The target is an Xcc1710-like domain-containing protein from a Betaproteobacteria bacterium, and the sequence used here may cover just one domain. The binding site is a largely nonpolar patch formed by a helix, its flanking loops and a nearby strand.

Target sequence: MKLQPDRSDLLSVTAYGPTWIAVNGKTYSHHVLVNAHGTVAAWTGHDLLQDLHKQSHLVLETGCEIVLIGCGKKQLFIPAHQLIAFMQSGVGVETMDTAAACRTFNVLASEGRKVAAVLLLEETSESFATSNR

Starting sequence of the 67-residue helical minibinder: SLMEYLEIIFKYYIKRGDYRKLLEQLKVYLPEYLVREVERLVKKHRKRGIDEEKIFREFKEVIAKLN

A model of the two together, with the target as the first chain:
Amino acid sequence: MKLQPDRSDLLSVTAYGPTWIAVNGKTYSHHVLVNAHGTVAAWTGHDLLQDLHKQSHLVLETGCEIVLIGCGKKQLFIPAHQLIAFMQSGVGVETMDTAAACRTFNVLASEGRKVAAVLLLEETSESFATSNR
Amino acid sequence: SLMEYLEIIFKYYIKRGDYRKLLEQLKVYLPEYLVREVERLVKKHRKRGIDEEKIFREFKEVIAKLN
């Protein structure tokens, strides 16, 4: 029996760990693009300094007014030429570590903002296992 | 081109009022003496209220010194 409207299109990051991110309770063990009013898609770029501008169109297609770039374990300075498509399109772009991006995404989505987030995992499963031996 | 990128970057951050990030980004593309000129330019216009057309015209004069 459903007691809530069918509003599963509003997504939130419900949990995260070093090698995974959970959105609405579903766990993803890869980098993701999350659209608060849409879907979770895989994000295949690994190097924001080389590849972000090549995949900007995927973010813009979400119709977001703001995009958060979760850079993994630590904030990374991303030069503006990687962000240029967002700037030209009037989309606000903020970069931060992934944990911060998850929290900020949830806040902005709860405020009704059209927010998307590129969330890089902090570690790969292989890297995490090596680091913890 | 570099000049087109610099204009896009400048407009973006000026419209958002994020002058610190503007200068941080410009350090990637401009020599220090020109970044300091832009810093002085922004500080001057902030005291008077930002006139986007006027500040942008002055910014273009600063980056023209790259040539």

All structures described here, and all gains, losses and neutral effects, are computed estimates rather than measurements. Each mutant is compared with the reference, the best design so far.

## Mutant 1: Tyr12→Phe

Tyr12, in the binder's first helix, rests against target Met87 and hydrogen-bonds to the backbone of Val93. For binding to the target, Tyr12→Phe is predicted to be harmful. Phenylalanine touches Met87 and Val93 but has no hydroxyl, so the lost hydrogen bond is the likely cost.

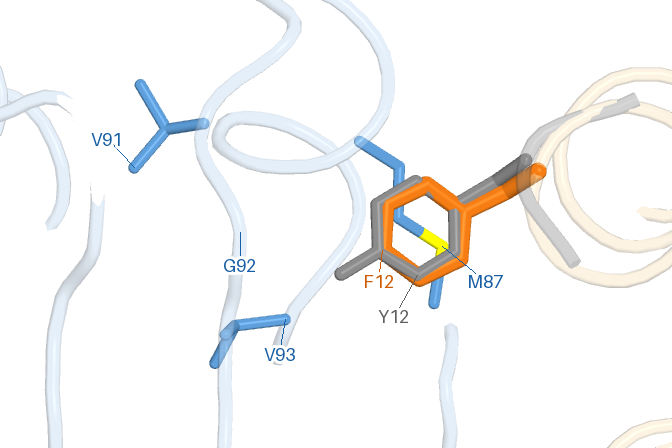
Tyr12→Phe beside target Met87, Val91, Gly92 and Val93, with the old side chain gray, the new one orange and target residues blue. Each close-up shows one of several predicted models, with close polar atoms joined by dashes; the text counts only contacts that most of the models share.

## Mutant 2: Ile9→Tyr

Binder Ile9, also in the first helix, contacts target Ala80. The prediction classes Ile9→Tyr as affinity-reducing. Tyrosine reaches Ala80, His81, Ile84 and Met87 and hydrogen-bonds to the His81 backbone, but binder Tyr5 loses touch with His81. The ring may gain its contacts by crowding a neighbor.

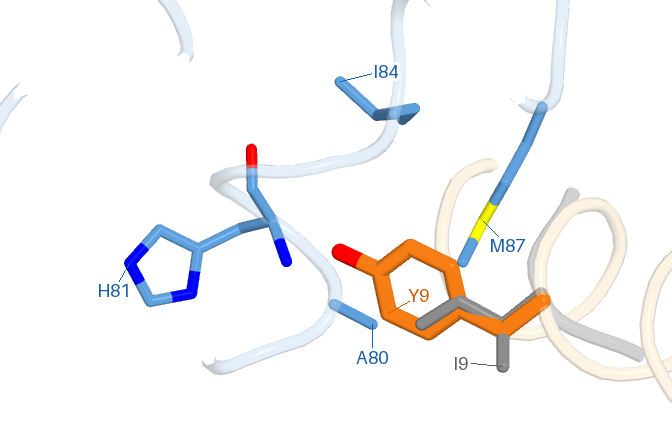
Ile9→Tyr with target Ala80, His81, Ile84 and Met87.

## Mutant 3: Arg40→Glu

Arg40, in the binder's third helix, has no lasting contact with the target. With Arg40→Glu, the design is expected to bind much like the reference. Glutamate makes no steady contact either, which probably explains why the charge reversal matters so little.

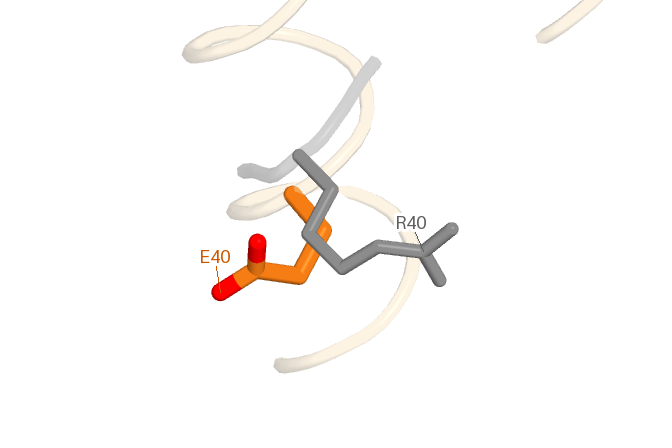
Arg40→Glu, with no target residue near enough to draw.

## Mutant 4: Tyr12→Val

This substitution replaces the binder tyrosine that meets target Met87 and the Val93 backbone. For the Tyr12→Val variant, predicted affinity falls sharply. No bound arrangement can be modelled reliably, so new contacts are unknown. Valine lacks both hydroxyl and ring, and its larger penalty than phenylalanine's suggests that both count.

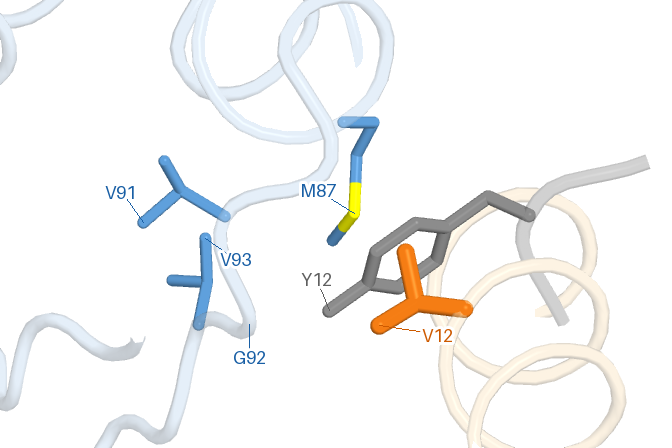
Tyr12→Val with target Met87, Val91, Gly92 and Val93.

## Mutant 5: Ile9→Thr

Threonine takes the place of binder Ile9, next to target Ala80. Given Ile9→Thr, computed binding drops. The Ala80 contact survives, and binder Tyr12 even gains a hydrogen bond to the target's Val91 backbone. The contacts do not explain the loss, though a small polar side chain may suit this nonpolar spot poorly.

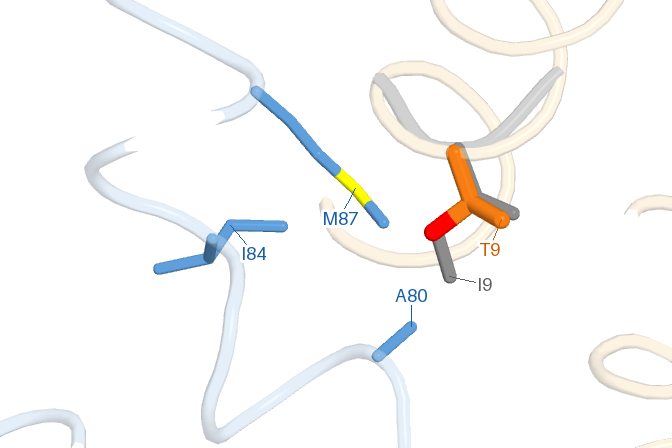
Ile9→Thr with target Ala80, Ile84 and Met87.

## Mutant 6: Glu24→Arg

Glu24, in the binder's second helix, only grazes target Phe77. Glu24→Arg proves beneficial for predicted binding, and this mutant becomes the reference. Arginine lies against Phe77, plausibly because its long chain and flat, positive guanidinium group suit an aromatic ring better than a carboxylate does.

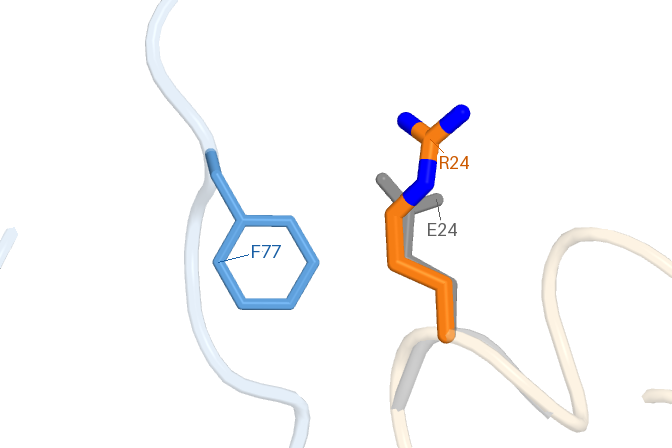
Glu24→Arg with target Phe77.

## Mutant 7: Tyr5→Arg

Tyr5, early in the binder's first helix, contacts target His81 and Ile84. Tyr5→Arg is computed to be roughly affinity-neutral. Arginine retains only Ile84, and a salt bridge that the reference makes between binder Arg16 and target Glu94 disappears. Apparently neither that bridge nor a ring at position 5 is essential.

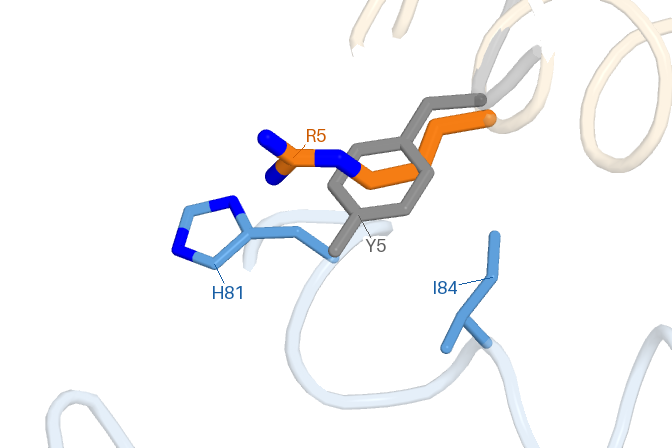
Tyr5→Arg with target His81 and Ile84.

## Mutant 8: Ile9→Leu

Leucine is an isomer of binder Ile9, the residue facing target Ala80. Swap in Ile9→Leu and the design ends up a weaker predicted binder. Leucine still touches Ala80, while binder Arg16 trades its Glu94 salt bridge for a hydrogen bond to the target's Gly90 backbone. Mutant 7 loses that bridge harmlessly, so side-chain shape is the likelier cause.

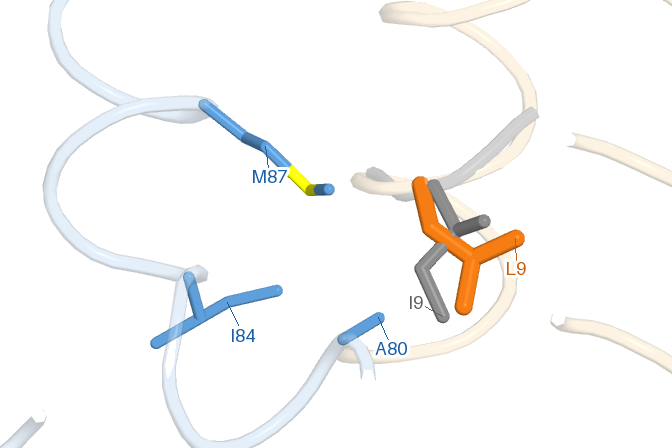
Ile9→Leu with target Ala80, Ile84 and Met87.

## Mutant 9: Tyr5→Leu

Here leucine replaces binder Tyr5 against target His81 and Ile84. For the Tyr5→Leu variant, modelled affinity rises, and the new reference carries both Leu5 and Arg24. Leucine keeps both contacts and adds Ala80, while binder Tyr12 gains a hydrogen bond to the target's Val91 backbone. A compact nonpolar group probably sits more snugly on this helix than tyrosine or arginine.

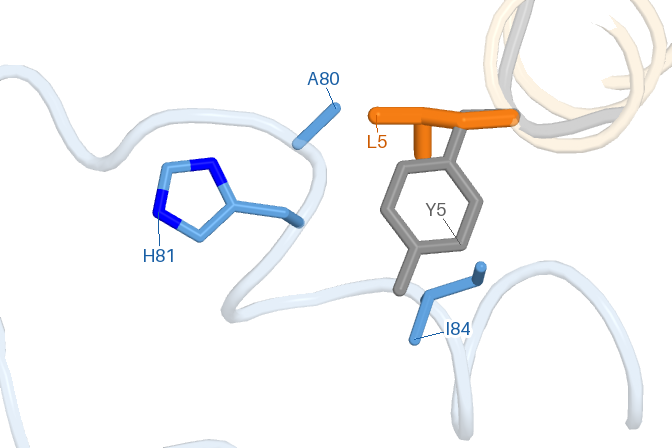
Tyr5→Leu with target Ala80, His81 and Ile84.

## Mutant 10: His45→Tyr

His45 belongs to the binder's third helix and makes no persistent target contact. Given His45→Tyr, expected binding stays about level. Tyrosine finds no partner on the target either, consistent with a position outside the interface.

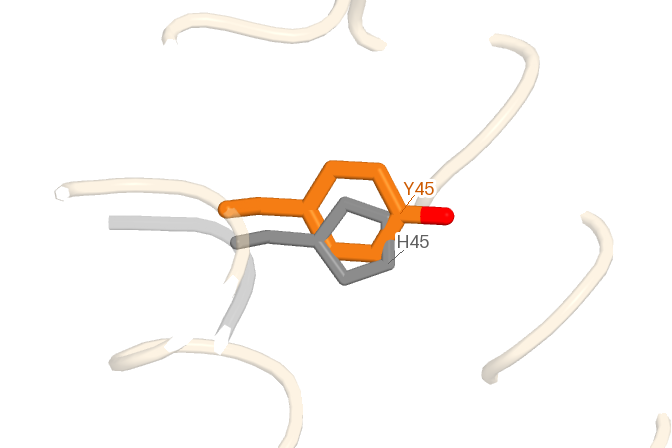
His45→Tyr, with no target residue close enough to show.

## Mutant 11: Ile8→Arg

In the reference, Ile8 of the binder's first helix touches target Ile84, Met87 and Gln88. Ile8→Arg is harmful to predicted binding. Arginine reaches the same residues, but binder Leu5 loses Ile84. A long, charged side chain may fit this mostly nonpolar surface poorly and disturb its neighbor.

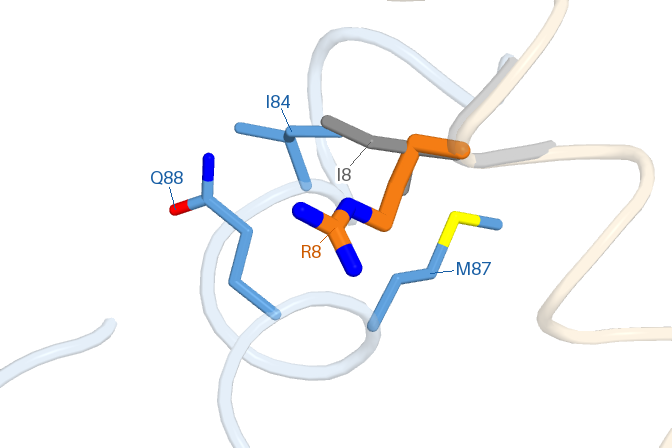
Ile8→Arg with target Ile84, Met87 and Gln88.

## Mutant 12: Ile9→Tyr

Binder Ile9 still contacts target Ala80, but tyrosine now enters a design containing Leu5 and Arg24. In this setting, Ile9→Tyr is predicted to be strongly affinity-reducing. The ring touches Ala80, Ile84 and Met87 and hydrogen-bonds to the His81 backbone, while binder Leu5 loses Ala80 and binder Ile8 loses Met87. Crowding again seems likely.

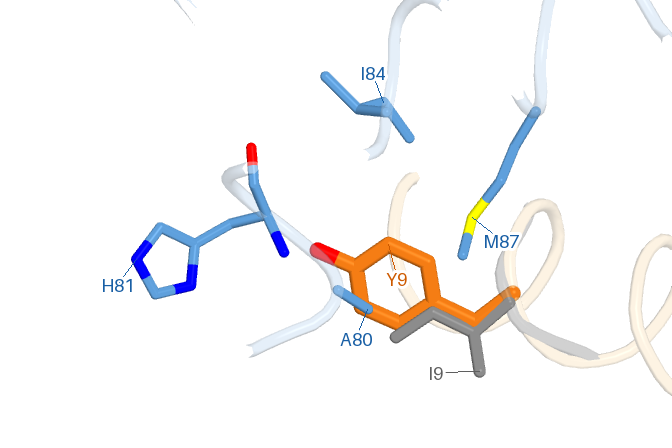
Ile9→Tyr in the Leu5 background, with target Ala80, His81, Ile84 and Met87.

## Mutant 13: Ile9→Met

Methionine replaces binder Ile9 at its contact with target Ala80. With Ile9→Met, the design ends up a stronger predicted binder and becomes the reference. Met9 spans Ala80 and Met87, and binder Tyr29 gains contact with Ala80, although binder Ile8 gives up Met87. An unbranched, flexible chain can probably reach farther than isoleucine, leucine or threonine without tyrosine's rigid bulk.

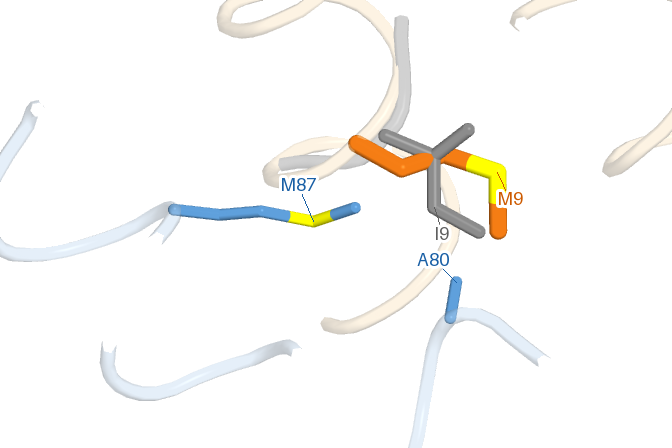
Ile9→Met with target Ala80 and Met87.

## Mutant 14: Gln25→Asp

Gln25, in the binder's second helix, lies against target Phe77, Pro79 and Ala80 and hydrogen-bonds to the backbone of Ile78 and Ala80. For the Gln25→Asp variant, computed affinity falls steeply. Aspartate keeps only Phe77. Binder Ile8 regains Met87, but binder Tyr12 loses its Val91 hydrogen bond. Shorter, charged and lacking a side-chain hydrogen-bond donor, aspartate presumably cannot match glutamine's fit to this backbone.

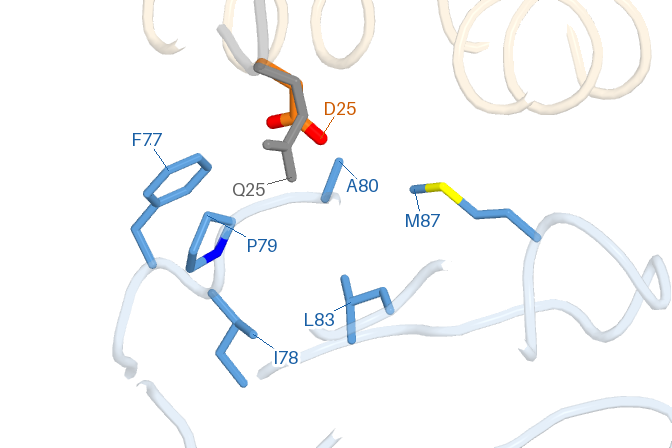
Gln25→Asp with target Phe77, Ile78, Pro79, Ala80, Leu83 and Met87.

## Mutant 15: Lys21→Arg

Lys21, in the binder's second helix, forms a salt bridge with target Glu94. Given Lys21→Arg, predicted binding stays about level, and lysine is retained. Arginine forms the same bridge, suggesting that either positive side chain serves.

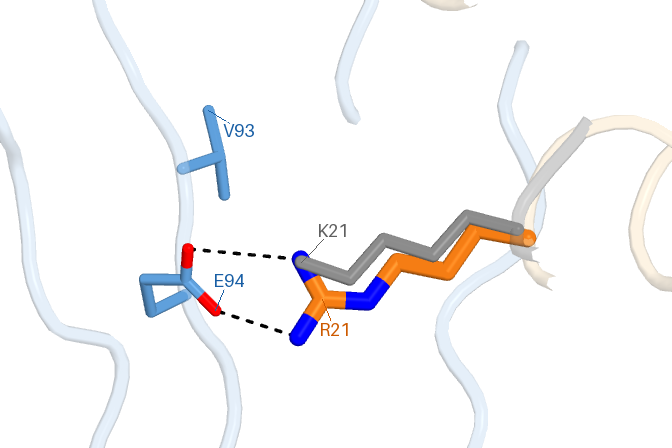
Lys21→Arg with target Val93 and Glu94.

## Mutant 16: Ile8→Val

Binder Ile8 now contacts target Ile84 and Gln88. For modelled binding, Ile8→Val is essentially inconsequential, so isoleucine stays. Valine touches Met87 and Gln88, and binder Tyr12 loses its Val91 hydrogen bond. The position seems to tolerate a smaller nonpolar residue better than a long, charged one.

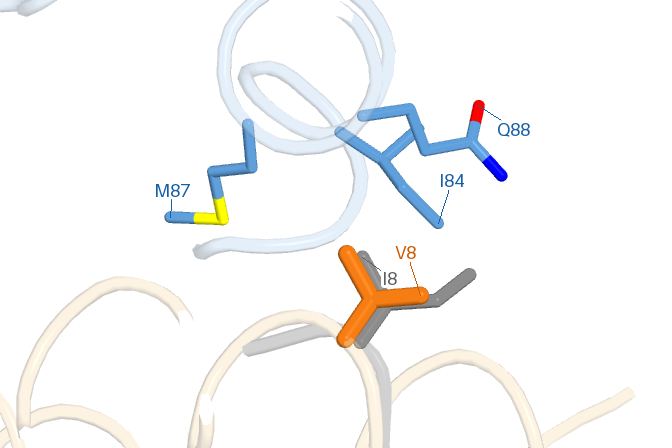
Ile8→Val with target Ile84, Met87 and Gln88.

## The final design and its interface

The best design is mutant 13, which combines Tyr5→Leu, Ile9→Met and Glu24→Arg. Its predicted binding is far better than that of the starting design, and its interface is modelled with confidence.

Final sequence: SLMELLEIMFKYYIKRGDYRKLLRQLKVYLPEYLVREVERLVKKHRKRGIDEEKIFREFKEVIAKLN

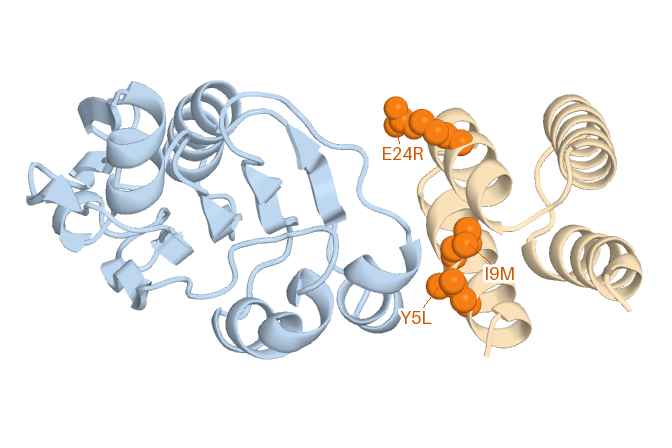
The final complex, with the target pale blue, the binder pale orange and the side chains that differ from the start as orange spheres.

The predictions favor nonpolar side chains of well-matched shape against the target's helix: leucine at binder position 5, isoleucine or valine at 8, and methionine at 9. They also favor side chains that hydrogen-bond to the target's backbone, with binder Tyr12 engaging Val91 and Val93, and binder Gln25 engaging Ile78 and Ala80. Arginine at 24 suits target Phe77, and lysine or arginine at 21 pairs with target Glu94. Binder Tyr13, Val28 and Tyr29 also line the interface but remain untested, while the substitutions at 40 and 45 have little computed effect.

The predictions argue against phenylalanine and especially valine at 12, aspartate at 25, arginine at 8, and tyrosine, threonine or leucine at 9. They also discourage adding bulk whose extra contacts come at the expense of neighboring residues.